Designing a minibinder for a schistosome dynein light chain

This site on a dynein light chain from Schistosomatidae poses a problem of mixed chemistry. Its helices expose leucine, valine and threonine among histidines, tyrosines and charged groups, so a binder must cover nonpolar surface without leaving polar atoms buried and unpaired. Every structure and outcome here is computed, and none is measured.

Target: MKHYDIVVEANELPTERKTTALTLCVHALDYYHTEKDVAMFMKKNFDKLYGPVWQCIVGHEFGMSITHDEKCFIYIHCGEVSLLLYRCT

Starting binder, 68 residues: PRELSAEEIQRLFAEGLFKEPTPPPNEARDAVENAEDPKEKARLAKDLDKATDEYEKEFIAAVKVLLQ

Backbone model:
Amino acid sequence: MKHYDIVVEANELPTERKTTALTLCVHALDYYHTEKDVAMFMKKNFDKLYGPVWQCIVGHEFGMSITHDEKCFIYIHCGEVSLLLYRCT
Amino acid sequence: PRELSAEEIQRLFAEGLFKEPTPPPNEARDAVENAEDPKEKARLAKDLDKATDEYEKEFIAAVKVLLQ
């Protein structure tokens, strides 16, 4: 298991969902080899756990302007990779 | 508080305190990619999809236990 330098840059998820997101993120970064696969894993499992339709973007440096449902947003830096997870219904 | 930080979560993984299920081996993915016969490739891909789905279901169940 590698150590990842993870920083939560912004979070609106309730505590339980934030912990879920961090746990899934650590696992995905260690198990999957592409940003696409990490994003797919995060989105798929949040849809299963909390209902659709979540969106996940994983990349290096990107700007964002999104609308999201109340308490359905988290933005994380994992070293040089950034991960955005949100839902907008 | 019951909130776990990213560092605490990573420590649980590293110390074996979070028991994760065994994932499908990388060799299974390689076998699908390297198969030349389309029927065999489709069969291997279906088997891998099933194993991956079961692994992910078990992983989510383990996460739910962690959050109790």

The binder initially rests mainly on its helices 1 and 3. Each candidate is compared with the reference, the best design so far. Residues belong to the binder unless marked as the target's.

How does predicted affinity change with L4Y/L67N?

Prediction: It rises, and this candidate becomes the reference. In helix 3, Leu67 only lies against target Glu16 and Thr19. Asn67 keeps those contacts and hydrogen-bonds to target Thr20 and Glu16, including the latter's backbone. Loop residue 4 touches target Thr19 either way. The amide plausibly suits this polar patch, although neither substitution is tested alone.

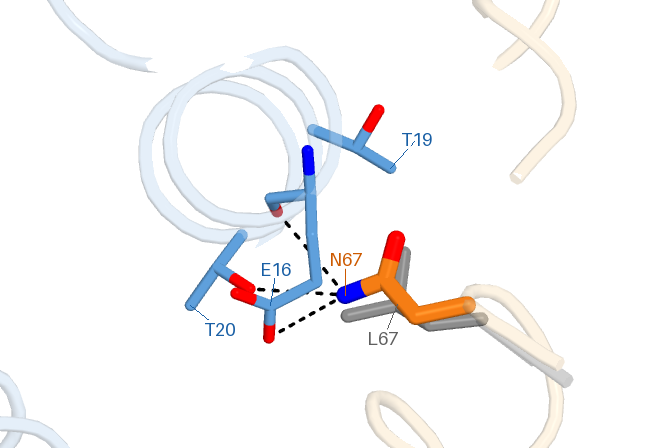
L67N beside target Glu16, Thr19 and Thr20, with the old side chain gray, the new one orange and target residues blue. Dashes in these pictures mark polar contacts in a single prediction; only those that persist from model to model count as bonds in the text.

If we introduced R2H/E3G/Q10M/F18Y, should we expect the binder to improve?

Prediction: No, expect a decline. Gly3 gives up a loop salt bridge to target Lys18, Met10 in helix 1 loses glutamine's hydrogen bond to the backbone of target Tyr4, and loop residue 18 leaves target Thr23. Any of these losses could contribute, while Arg2 has little contact to lose.

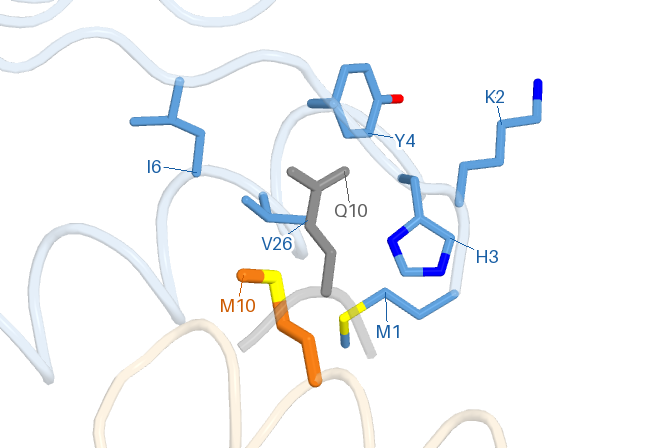
Q10M near target Met1, Tyr4 and Val26.

Suppose we swapped in A6L/F18L. Would that be an upgrade for binding?

Prediction: No, a predicted downgrade. Leu6 in helix 1 adds target Val26 to alanine's contacts, but nearby Gln10 loses its hold on target Tyr4, perhaps through crowding. Leu18 also lacks phenylalanine's contact with target Thr23.

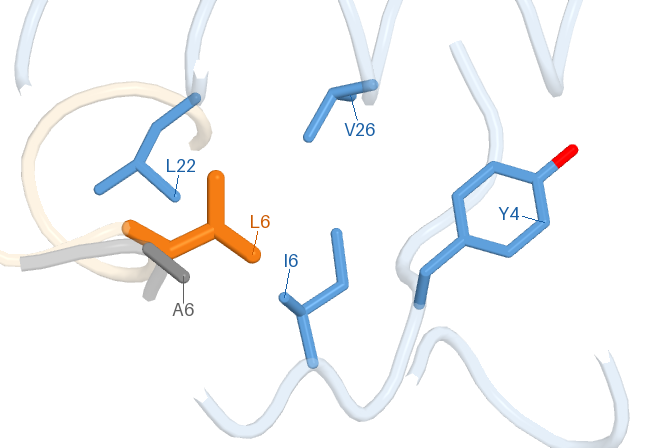
A6L among target Tyr4, Ile6, Leu22 and Val26.

Would Y55S/V63Y likely compromise the binder's hold on the target?

Prediction: Yes, severe weakening is expected, and no reliable pose emerges. In the reference's helix 3, Tyr55 hydrogen-bonds to target His27, and Val63 sits against target Thr20 and Thr23. Serine may be too short for the first site, or tyrosine too bulky for the second.

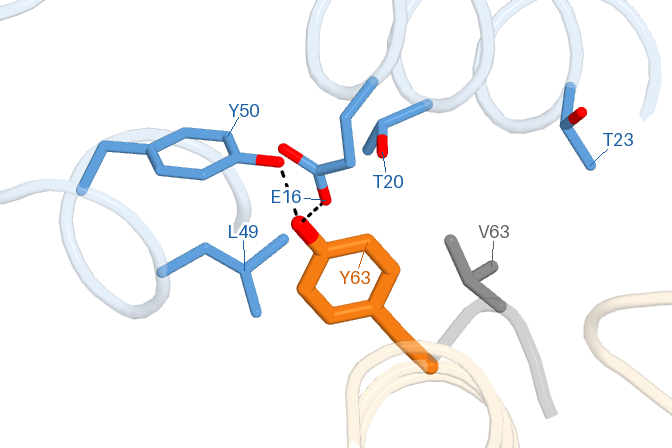
V63Y near target Thr20, Thr23 and Leu49.

What happens to predicted affinity with E3D/R29L?

Prediction: It falls, and the binder's placement becomes uncertain. The reference has salt bridges from Glu3 to target Lys18 and from Arg29, in helix 2, to target Asp37. Aspartate keeps the charge but may lack the reach, while leucine cannot form a salt bridge.

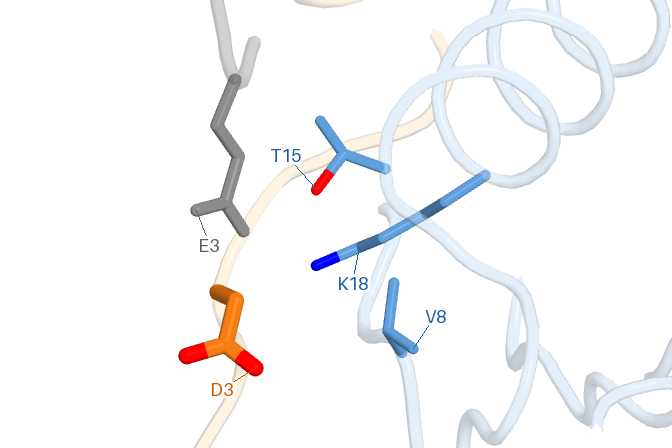
E3D laid onto the earlier pose, near target Thr15 and Lys18.

Should we expect E3Y/A6V/E7L/Q10S to improve the binder?

Prediction: No, expect a steep decline, with no dependable pose to inspect. Tyr3 removes the charge that pairs with target Lys18, and Ser10 may not reach the backbone of target Tyr4. Branched Val6 could also fit poorly against target Ile6.

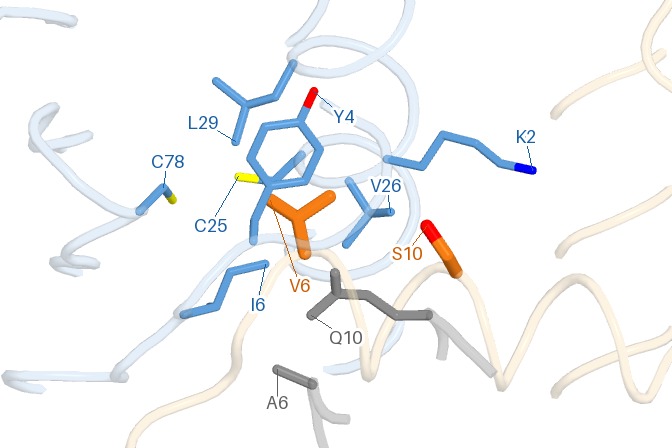
A6V/Q10S laid onto the earlier pose, near target Tyr4, Ile6 and Val26.

Suppose the binder carried A6I/F13H/N26Q/L66S. Would binding benefit?

Prediction: No, a large downgrade is predicted, and the complex is poorly defined. In helix 1 of the reference, Phe13 covers target Thr23, Val26 and His27, while Leu66 in helix 3 meets target Thr19. Polar replacements may weaken this packing, though the other substitutions could share the blame.

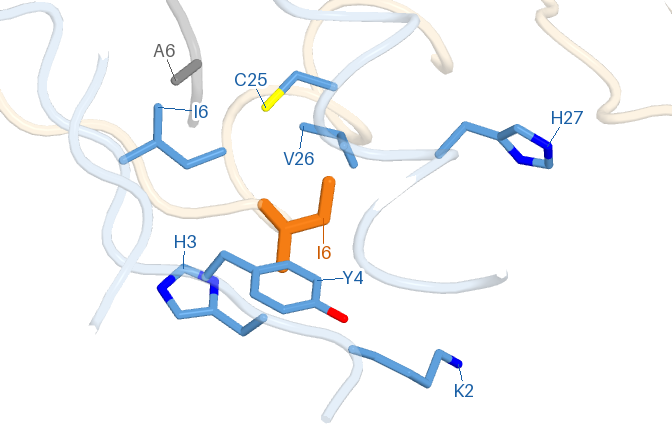
A6I laid onto the earlier pose, near target Tyr4, Ile6 and Val26.

Is F18Q/N26T likely to loosen the binder's grip?

Prediction: Yes, the modelled grip is far weaker, with no trustworthy placement. Glutamine replaces the ring that rests on target Thr23, and threonine may miss the hydrogen bond from Asn26, in helix 2, to target His33.

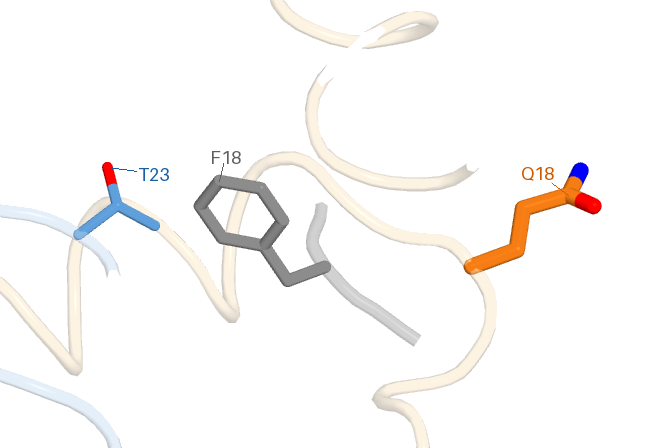
F18Q laid onto the earlier pose, beside target Thr23.

How does predicted affinity respond to P24Y/N67H?

Prediction: It falls sharply, leaving the pose unresolved. Pro24 only grazes target Tyr31 but may stiffen its loop. Histidine is polar, yet its ring may not reproduce the hydrogen bonds from Asn67 to target Glu16 and Thr20.

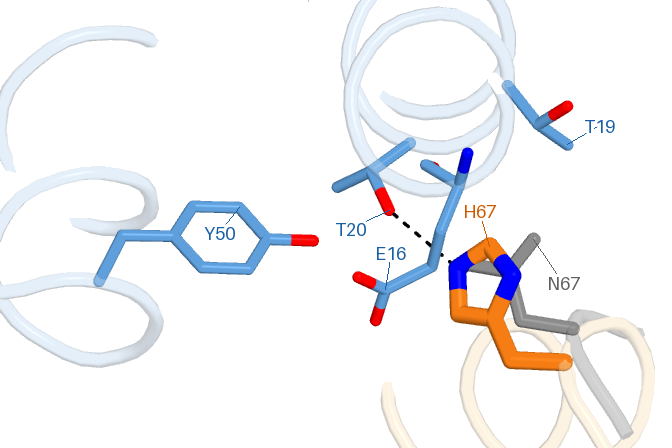
N67H near target Glu16, Thr19 and Thr20.

If we made E20Q/N26K/R29F/T52N, should we expect a better binder?

Prediction: Yes, improvement is expected, and this becomes the reference. The contacts do not explain why. Lys26 rests against target His33 where asparagine makes a hydrogen bond, and Phe29 trades the salt bridge with target Asp37 for a glancing contact with target Tyr31. Residues 20 and 52 remain at the fringe.

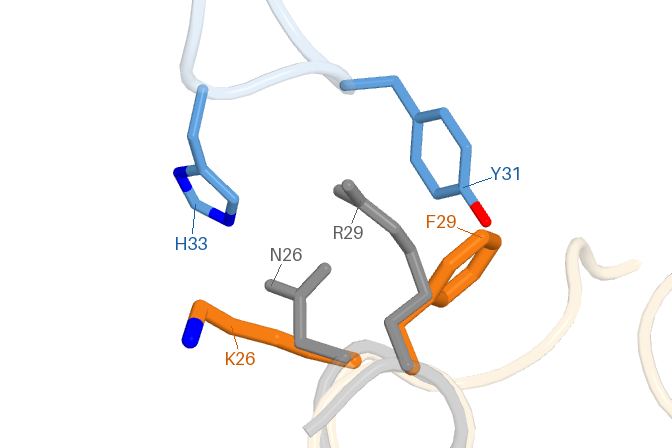
N26K/R29F near target Tyr31 and His33, with the old binder laid onto the new pose.

Suppose we substituted F13Y/N67L. Would that be an upgrade?

Prediction: No, a large predicted downgrade. Tyr13 gains hydrogen bonds to target His27 and Asp30 but leaves target Thr23, while Leu67 forfeits those to target Glu16 and Thr20. New hydrogen bonds in one place apparently need not repay losses elsewhere.

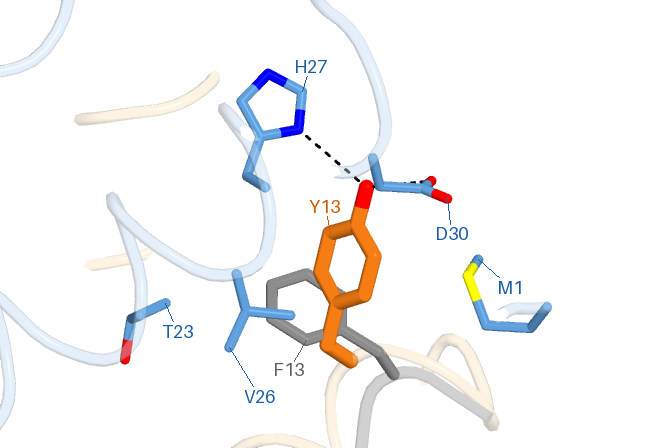
F13Y among target Met1, Thr23, Val26, His27 and Asp30.

Would E3L/F13L/Y55H/N67M likely compromise the hold on the target?

Prediction: Yes, the predicted hold is much poorer, and no pose is convincing. Leu3 cannot pair with the charge of target Lys18, Met67 lacks the amide that bonds to target Glu16 and Thr20, and Leu13 may cover less surface around target Val26.

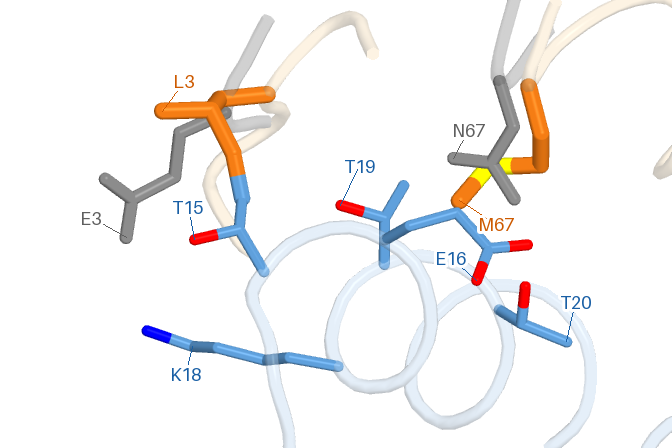
E3L/N67M near target Thr15, Glu16, Lys18 and Thr20.

What change in predicted affinity follows F29Q/A62S?

Prediction: It rises, and both substitutions carry forward. Where Phe29 only brushes target Tyr31, Gln29 hydrogen-bonds to the backbones of target Tyr31 and His33 and lies against target Tyr32. An amide seems suited to this exposed backbone. Residue 62 in helix 3 has no lasting target contact either way, but could act indirectly.

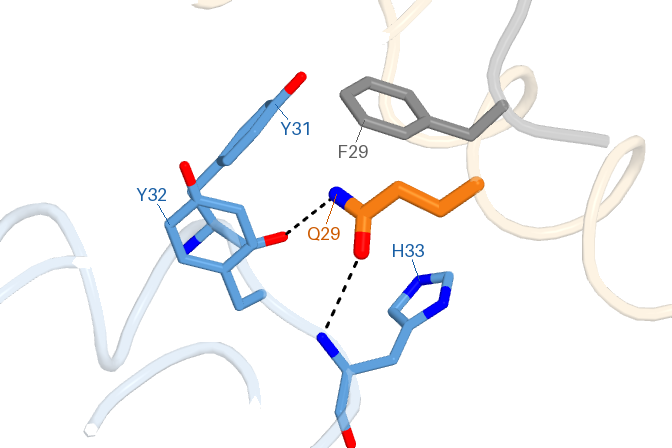
F29Q beside target Tyr31, Tyr32 and His33.

If we introduced Q29F/I60L, should the binder improve?

Prediction: No, expect a decline. Phe29 touches target Tyr31 but loses glutamine's backbone hydrogen bonds, and Lys26 lets go of target Asp30. Leu60 in helix 3 keeps isoleucine's contacts with target Asn45 and Leu49 and adds target Lys48, though its different branching may fit less well.

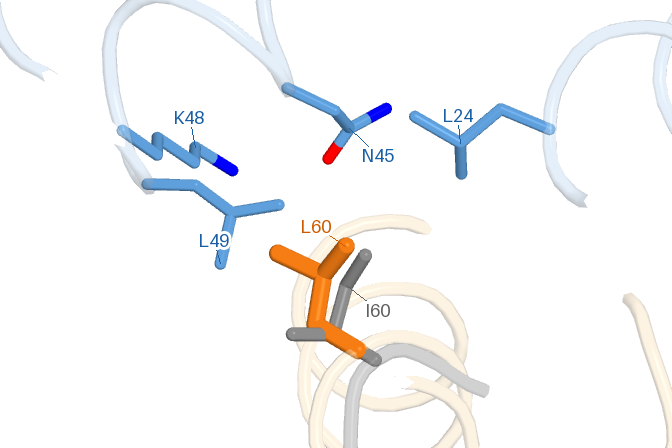
I60L among target Leu24, Asn45, Lys48 and Leu49.

Suppose we swapped in Y4L/F13L/E56M/N67L. Would binding gain?

Prediction: No, a large loss is predicted, without a credible pose. Glu56 in helix 3 hydrogen-bonds to target Tyr32 and pairs with target Lys44, roles methionine cannot fill. Losing the Phe13 ring and the Asn67 amide may add to the cost.

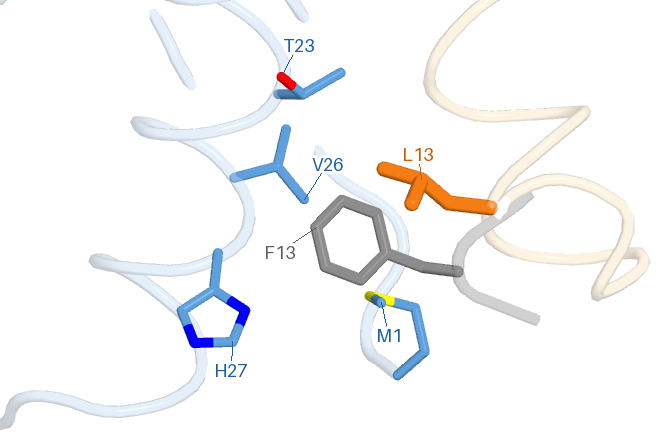
F13L near target Met1, Thr23, Val26 and His27.

Would Q29F/Y55M likely weaken the binder's hold?

Prediction: Unlikely; the modelled hold tightens, and this becomes the reference. Phe29 lies against target Tyr32 and His33 without glutamine's hydrogen bonds. Met55 leaves target His27 and only skims target Tyr31, while loop residue Pro21 settles onto both. Removing tyrosine may make room for that loop. Since Q29F also appears in a declining candidate, its effect cannot be read apart from its partners.

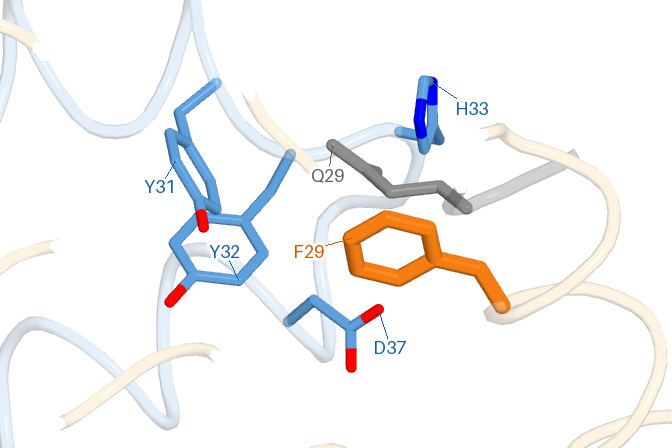
Q29F near target Tyr31, Tyr32, His33 and Asp37.

The best design carries L4Y/E20Q/N26K/R29F/T52N/Y55M/A62S/L67N. It is predicted to be far better than the start, with a confidently modelled interface.

Final binder: PREYSAEEIQRLFAEGLFKQPTPPPKEAFDAVENAEDPKEKARLAKDLDKANDEMEKEFIASVKVLNQ

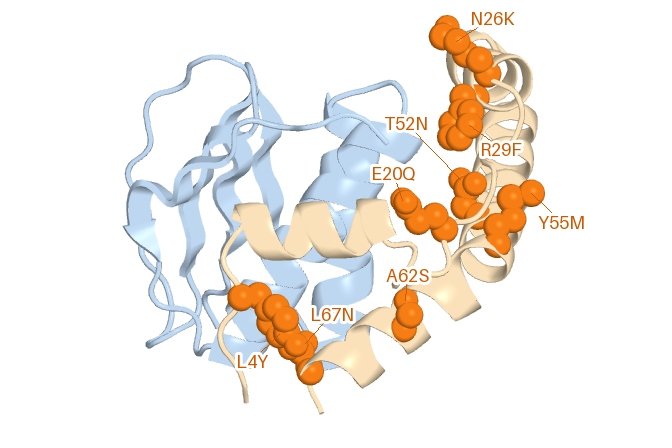
The final complex, with the target pale blue, the binder pale orange and side chains that differ from the start as orange spheres.

The predictions favor a nonpolar center with polar anchors around it. Ile9, Phe13, Phe18, Phe59, Ile60 and Val63 cover the target helix from Thr19 to His27, with a small Ala6 against target Ile6. Around them, the favored side chains are an amide at 67 for target Glu16 and Thr20, glutamine at 10 for the backbone of target Tyr4, glutamate at 3 for target Lys18, and glutamate at 56 for target His27 and Tyr32. Asp49 and Asp53 meet the target's Lys44 and Lys48 patch.

Positions 26, 29 and 55 allow more variety, with lysine, phenylalanine and methionine in the best design. The predictions disfavor candidates that replace Asn67, Glu3, Gln10, Phe13 or Phe18, or enlarge Ala6. Because every candidate combines substitutions, these are recurring patterns rather than isolated effects.